Scientist: The site is a largely helical surface where hydrophobic side chains lie among charged and polar ones, so a binder has to cover the greasy parts without stranding the polar groups. The target is a bacterial SUF system NifU family Fe-S cluster assembly protein.

Its sequence is: MDDALRDLYQQTILEHGRKPHNFGRLDPHSHAAKGSNPMCGDRVVVTLTVDGGRVADIRFEGRGCAISQASASIMTDLVKGRPLDEVRTLLDAFTAMATTGETPGGGLAEDDREAIRLMSGIHAFPMRVKCATLGWRTLEAALDNQSQTTTEAQPGKQEAAR

The starting binder, an 83-residue minibinder, is: SDFYLFIFILLVADLSKEQFEKFKEKIEKKAKNINEDLKKFLKAMEKFMENGDEGEDELKEEFKKLTEKEIEMVIDVIEEVQQ

The two are predicted to dock like this:
């Protein structure tokens, strides 16, 4: 691996944690959801506009650990401007990497795969996997027209929801 | 290995002073005899927490000097104290 490229990737993850990209609330928005991680107390709100089947703009805000902030920041950079089917592919790839430790496979451009790999060290910190996935799970809920989600299992999920 | 380091630094950025004292206590108990590399690493963590980002490079360098066994111990302990 090129040392200069490695240094760039290292700087990118720390910057996302310190100065998250696309931070704030998008108003107006077409989709929104709240996410929570009861284990660490993290909370996030994702707001986005879907236009022409694409994510036209996206923001996130909330209270979270450095891991959830970095992951959500990277997420918003990756999905902004993308067709929804590509967003779903990125979401599935990140979730698989975070939960199973598998490197993202085919179906992703190299730059997208490398961006997801920035968080690959989360494998060594299993208590933090839910921190890393919170923003992505919240985006999933927003796209599925659900107003909120949690990183804990939800039996009988939508019977009470509108 | 470098990916573990950056996740670890993000975790240290969230450490409270109380959690760091517990971290030190658990490391000292598990290590039995704290060697020089581990002493320098603990000092680098403390410096990073006290001075913000100014101590980041020193913490990275000291982390890289740890053995595989010491890295596993440090990872386990930081997760324990941050629950």
């Amino acid at each position: 691996m090129d040392d200069a490229l490695r240094d760039l990737y290292q700087q990118t993850i720390l910057e996302h944690g310190r100065k998250p990209h696309n931070f704030g609330r998008l108003d107006p928005h077409s989709h929104a959801a709240k996410g929570s991680n009861p284990m660490c107390g993290d909370r996030v709100v994702v707001t986005l506009t879907v236009d022409g089947g694409r994510v036209a703009d996206i923001r996130f805000e909330g209270r979270g650990c450095a891991i959830s902030q970095a992951s959500a920041s990277i997420m918003t950079d990756l999905v902004k401007g993308r067709p929804l089917d590509e967003v779903r592919t990125l979401l599935d790839a990140f979730t698989a990497m975070a939960t199973t430790g598998e490197t993202p496979g085919g179906g992703l451009a190299e730059d997208d795969r490398e961006a997801i790999r920035l968080m690959s060290g989360i494998h060594a910190f299993p208590m933090r996997v839910k921190c890393a996935t919170l923003g992505w799970r919240t985006l999933e809920a927003a796209l599925d027209n659900q107003s909120q989600t949690t990183t804990e299992a939800q039996p009988g999920k939508q019977e009470a929801a509108r | 290995s470098d990916f573990y380091l950056f996740i670890f630094i993000l975790l240290v950025a969230d450490l409270s002073k109380e959690q760091f004292e517990k971290f030190k206590e658990k490391i000292e108990k598990k290590a039995k005899n704290i060697n020089e590399d581990l002493k320098k690493f603990l000092k680098a963590m403390e410096k990073f927490m006290e001075n913000g980002d100014e101590g980041e490079d020193e913490l990275k360098e000291e982390f890289k000097k740890l053995t595989e066994k010491e890295i596993e111990m440090v990872i386990d302990v930081i997760e324990e104290v941050q629950q």

Colleague: All the structures and binding effects here are computed, and none has been tested experimentally.

Scientist: How would you describe the impact of E79Q on binding?

Colleague: Negative, most likely. Glu79, in the binder's fifth helix, rests against the target's Phe125 and Met127 and hydrogen-bonds to the Met127 backbone. The mutant has no reliable modelled placement. Glutamine is similar in size but neutral, so it may accept that hydrogen bond less well.

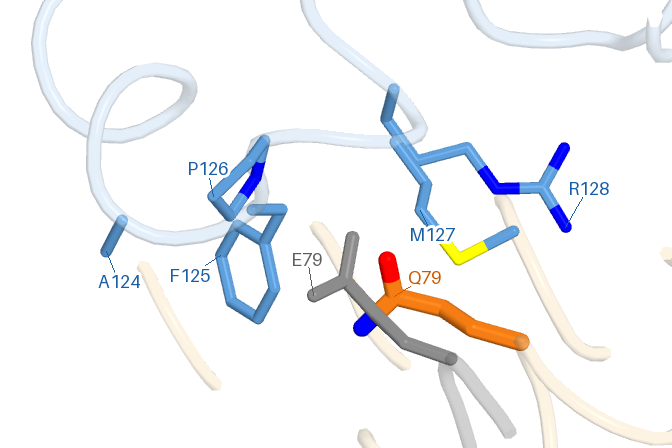
E79Q beside target Phe125, Met127 and Arg128, with the old side chain gray, the new one orange and the target's residues blue. In every panel, a dashed line is a polar contact in that particular model; some don't hold up in repeat predictions, and the text doesn't count them.

Scientist: How does L10F affect the thermodynamic favourability of binding?

Colleague: It is predicted to drop sharply. Leu10, in the binder's first helix, nestles against target Ile13, Ala66 and Ile67. With phenylalanine, the binder cannot be positioned with confidence. I infer that a broad, rigid ring fits this hydrophobic spot poorly.

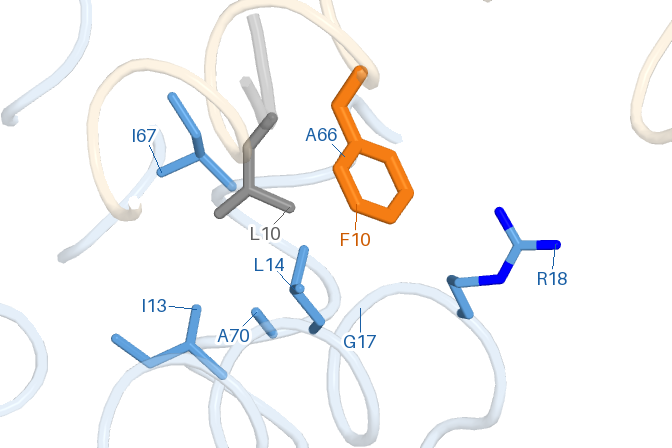
L10F among target Ile13, Leu14, Ala66 and Ile67.

Scientist: Does the mutant with D14M and I75V bind less or more avidly than the parent sequence?

Colleague: Far less avidly, by prediction, and its placement is uncertain. Binder Asp14 lies against target Cys65 and Ala66 and hydrogen-bonds to the Ala66 backbone, while binder Ile75 meets target Phe125. Methionine is a poor hydrogen-bond partner and valine has less reach, so either replacement could be responsible.

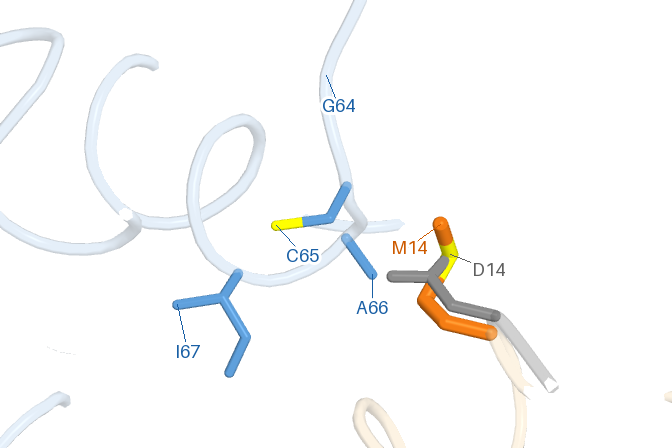
D14M, laid onto the earlier design's pose, near target Cys65, Ala66 and Ile67.

Scientist: Is F6Y together with D76E deleterious to binding?

Colleague: No, the pair is predicted to be advantageous, and this mutant becomes the parent sequence. Phe6, in the binder's first helix, touches target Gln10 and Ile13. Tyrosine keeps those contacts, adds Gln11 and Leu14, and hydrogen-bonds to target Asp7. A ring with a polar tip seems suited to this mixed surface. Binder position 76 makes no lasting target contact with either side chain, though this mutant alone cannot divide the credit.

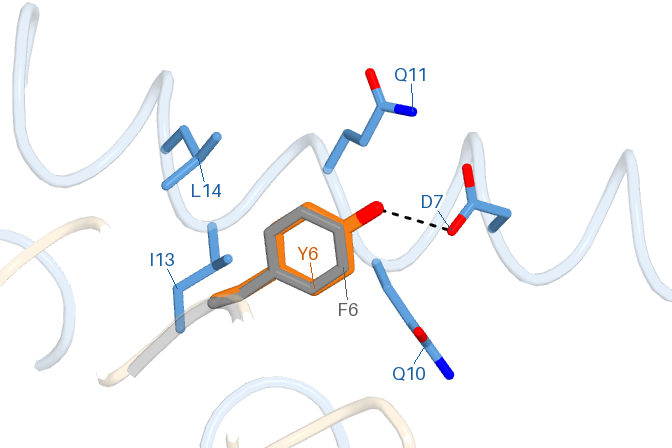
F6Y beside target Asp7, Gln10, Gln11, Ile13 and Leu14.

Scientist: Would F3P tighten or loosen the grip on the target?

Colleague: Tighten it, according to the predictions, so the parent sequence takes on Pro3. Phe3, at the start of the binder's first helix, leans on target Gln10, Arg117 and Leu118, whereas proline only grazes Gln10, Ser120 and Gly121. The contacts don't explain the gain. Proline often suits the first turn of a helix and may steady this one.

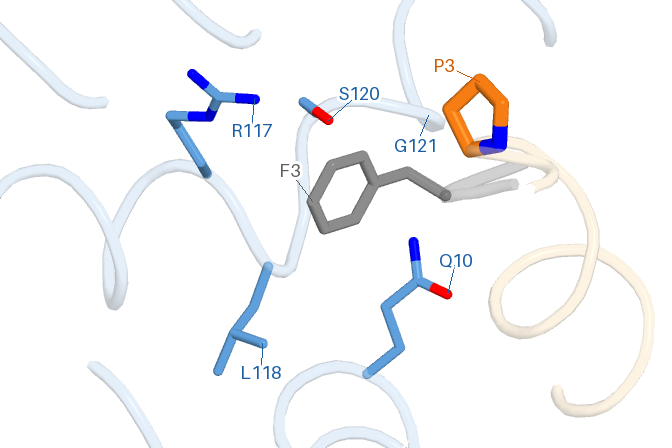
F3P near target Gln10, Arg117, Leu118, Ser120 and Gly121.

Scientist: Would K64R strengthen the binder's hold?

Colleague: No, predicted binding stays roughly where it was, and Lys64 remains. This lysine, in the binder's fourth helix, just brushes target Asp7, while arginine forms a salt bridge with it. Elsewhere, binder Gln83 gains contact with target Met127, and binder Asp14 loses contact with target Cys65. An exposed salt bridge may add little because water competes for both charges.

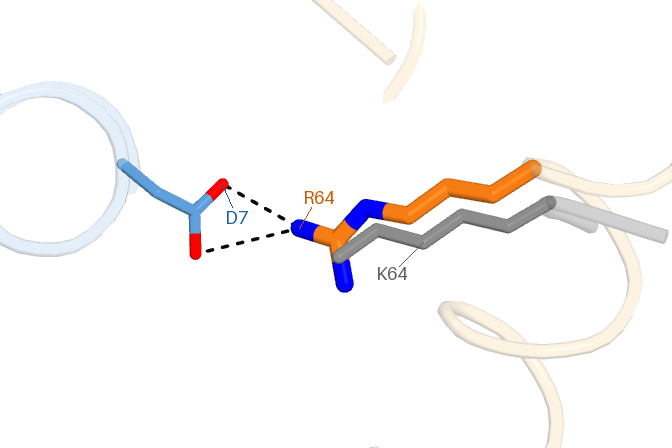
K64R next to target Asp7.

Scientist: What impact would Y6F have?

Colleague: Most likely a negative one. Without its hydroxyl, the binder's ring loses the hydrogen bond to target Asp7 and its contacts with Gln10, Gln11 and Leu14, keeping only Ile13. The salt bridge from binder Glu56 to target Arg18 also goes. Since Glu76 is still present, this isolates the value of Tyr6, whose hydroxyl probably holds the ring in place.

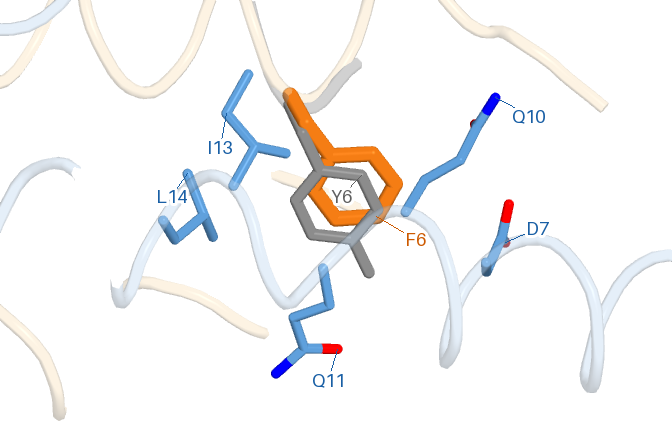
Y6F beside target Asp7, Gln10, Gln11, Ile13 and Leu14.

Scientist: What do I9E and L10N together do to the favourability of binding?

Colleague: The computed favourability falls a long way, and no dependable binding arrangement emerges. In the parent sequence, binder Ile9 covers target Leu14, and binder Leu10 contacts target Ile13, Leu14, Ala66 and Ile67. Burying a carboxylate or an amide there would presumably cost hydration without supplying polar partners. The two effects cannot be separated.

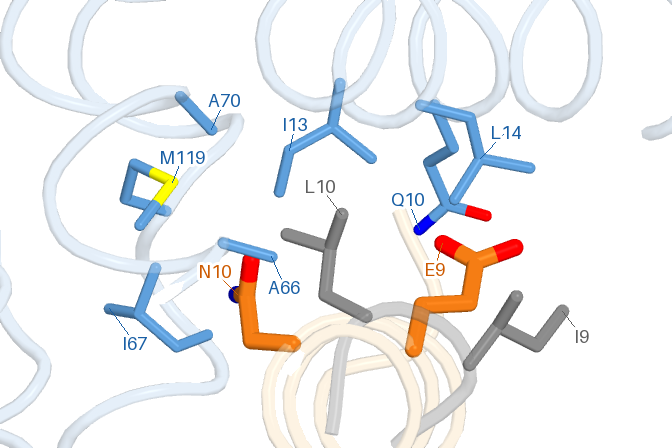
L10N and I9E, laid onto the earlier design's pose, near target Ile13, Leu14, Ala66 and Ile67.

Scientist: With Y6L and D14T, is binding less or more avid than in the parent sequence?

Colleague: It is expected to be much less avid. Binder Leu6 reaches target Gln10 and Ile13 but gives up Gln11, Leu14 and the hydrogen bond to Asp7. Binder Thr14 sits against target Cys65 and Ala66 without aspartate's backbone hydrogen bond. Binder Ile7 also loses target Ile67, and binder Glu56 its bridge to target Arg18. New contacts from binder Leu10, Phe48 and Gln83, to target Ala70, Leu14 and Met127 respectively, do not compensate. Both replacements probably remove a polar anchor, but their shares are unknown.

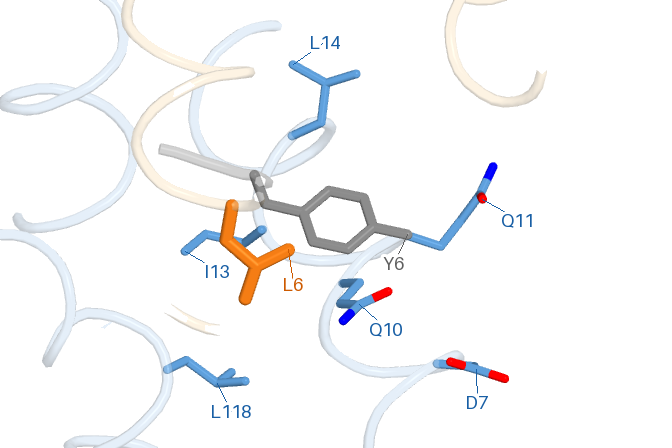
Y6L near target Asp7, Gln10, Gln11, Ile13 and Leu14.

Scientist: Is Y4F deleterious?

Colleague: Yes, it is predicted to be. Tyr4, in the binder's first helix, lies over target Ala124 and Phe125. Phenylalanine instead meets Gly121, His123 and Ala124. Losing Phe125 might matter, but the tyrosine shows no hydrogen bond to the target, so the hydroxyl's role is unclear.

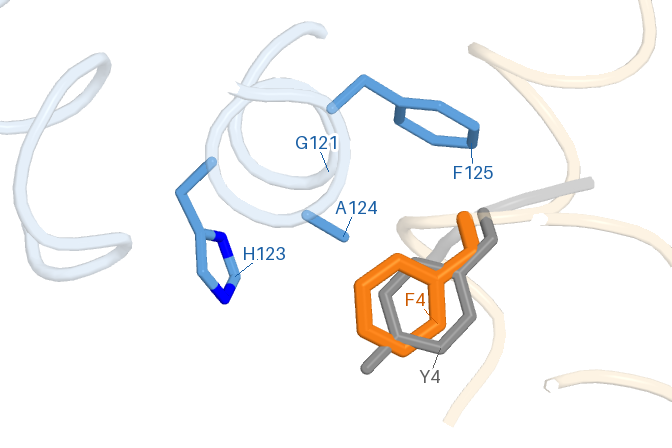
Y4F beside target Gly121, His123, Ala124 and Phe125.

Scientist: Would D2E tighten or loosen the grip?

Colleague: Neither, likely, so Asp2 stays. In the binder's N-terminal loop, both acids only skim target Gln10. Binder Gln83 picks up target Met127, while binder Tyr4 loses target Ala124. An extra methylene probably means little at such a peripheral position.

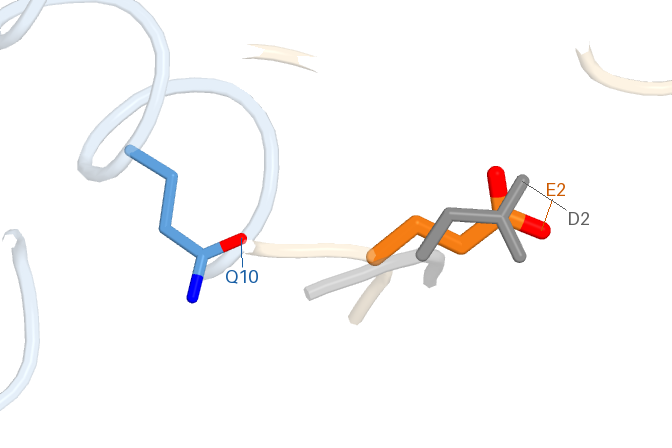
D2E near target Gln10.

Scientist: Would D53P strengthen the interaction?

Colleague: No, modelled binding is about the same, and the parent sequence keeps Asp53. That residue, in the binder's fourth helix, forms a salt bridge with target Arg18. Proline gives up the charge and rests against the arginine instead, which suggests that nonpolar contact can stand in for this ion pair.

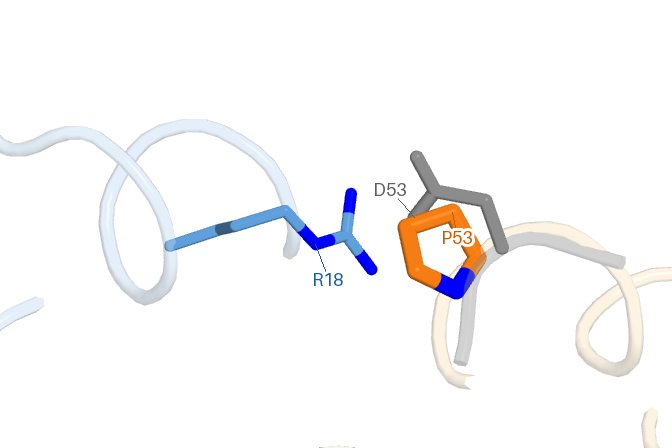
D53P next to target Arg18.

Scientist: How would you describe the impact of S1D?

Colleague: Probably negative. Binder Ser1 lightly touches target Asp3, Arg6 and Gln10. Aspartate keeps only a faint contact with Arg6, without a salt bridge, and binder Gln83 gains target Met127. Repulsion from target Asp3 is conceivable, but such weak contacts offer no firm explanation.

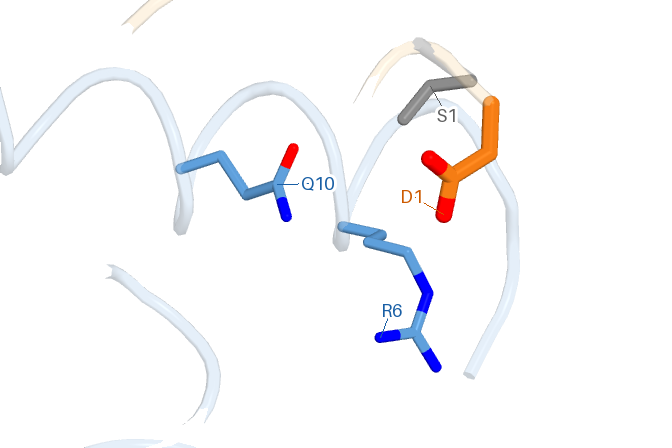
S1D near target Arg6 and Gln10.

Scientist: How is the favourability of binding affected by A13M?

Colleague: It goes up in the predictions, and Met13 joins the parent sequence. Ala13, in the binder's first helix, has no persistent contact with the target. Methionine reaches target Arg18, and binder Asp53 also settles against that residue. Arginine has a hydrocarbon stem below its charged tip, which a long, flexible side chain could plausibly cover.

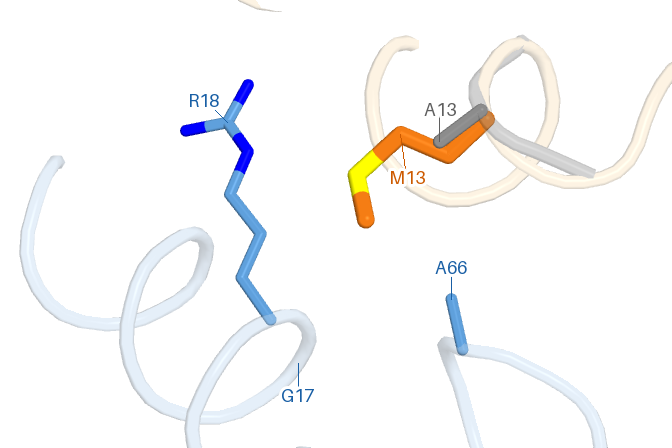
A13M near target Gly17, Arg18 and Ala66.

Scientist: Does the E54D mutant bind less or more avidly than the parent sequence?

Colleague: About equally avidly, as modelled, so Glu54 is retained. Neither acid at this position in the binder's fourth helix stays in touch with the target, and the charge is unchanged.

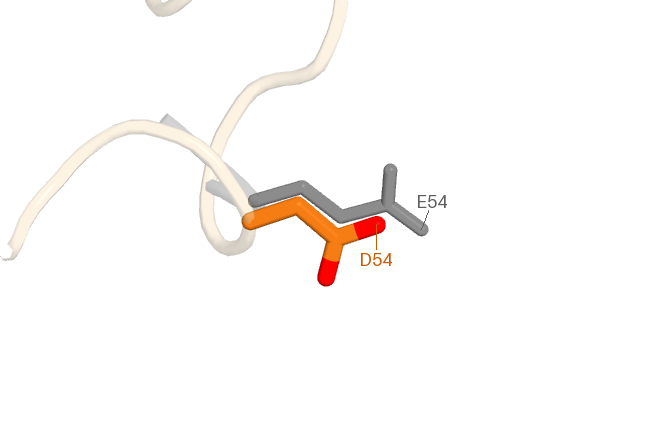
E54D, with no target residue close enough to be drawn.

Scientist: Which design comes out best overall?

Colleague: The one carrying F3P, F6Y, A13M and D76E. It is predicted to bind far better than the starting binder, with a confidently modelled interface.

Its sequence is: SDPYLYIFILLVMDLSKEQFEKFKEKIEKKAKNINEDLKKFLKAMEKFMENGDEGEDELKEEFKKLTEKEIEMVIEVIEEVQQ

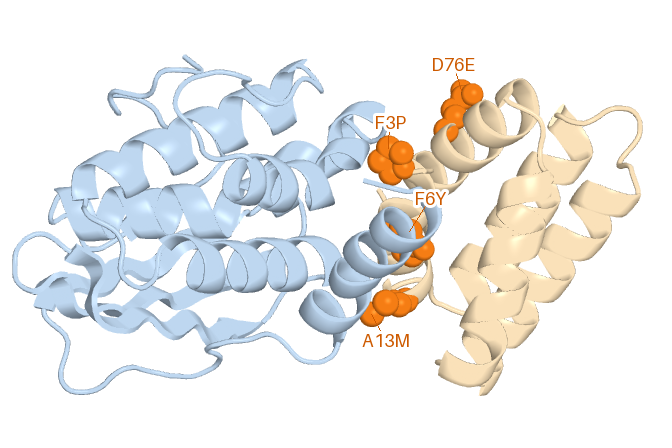
The whole final complex, with the target pale blue, the binder pale orange and the side chains that differ from the start as orange spheres.

Scientist: What does this target want from a binder?

Colleague: The predictions favor a first helix with aliphatic side chains at its centre. Binder Leu10 fits among target Ile13, Leu14, Ala66 and Ile67, and binder Ile9 adds cover for Leu14. Binder Ile7 and Leu11, never varied here, extend this surface across target Ile67 and Phe125.

Around that core, the models favor hydrogen-bonding side chains: binder Tyr6 for target Asp7, binder Glu79 for the target's Met127 backbone, and probably binder Asp14 for its Ala66 backbone, although Asp14 is only ever replaced alongside another residue. They also prefer tyrosine at binder position 4, proline at 3, and methionine at 13 to reach target Arg18.

They argue against phenylalanine at binder position 10, polar residues at 9 and 10 together, removing either tyrosine's hydroxyl, glutamine at 79 and aspartate at 1. Adjusting peripheral charged residues, even to gain a salt bridge, brings little predicted benefit.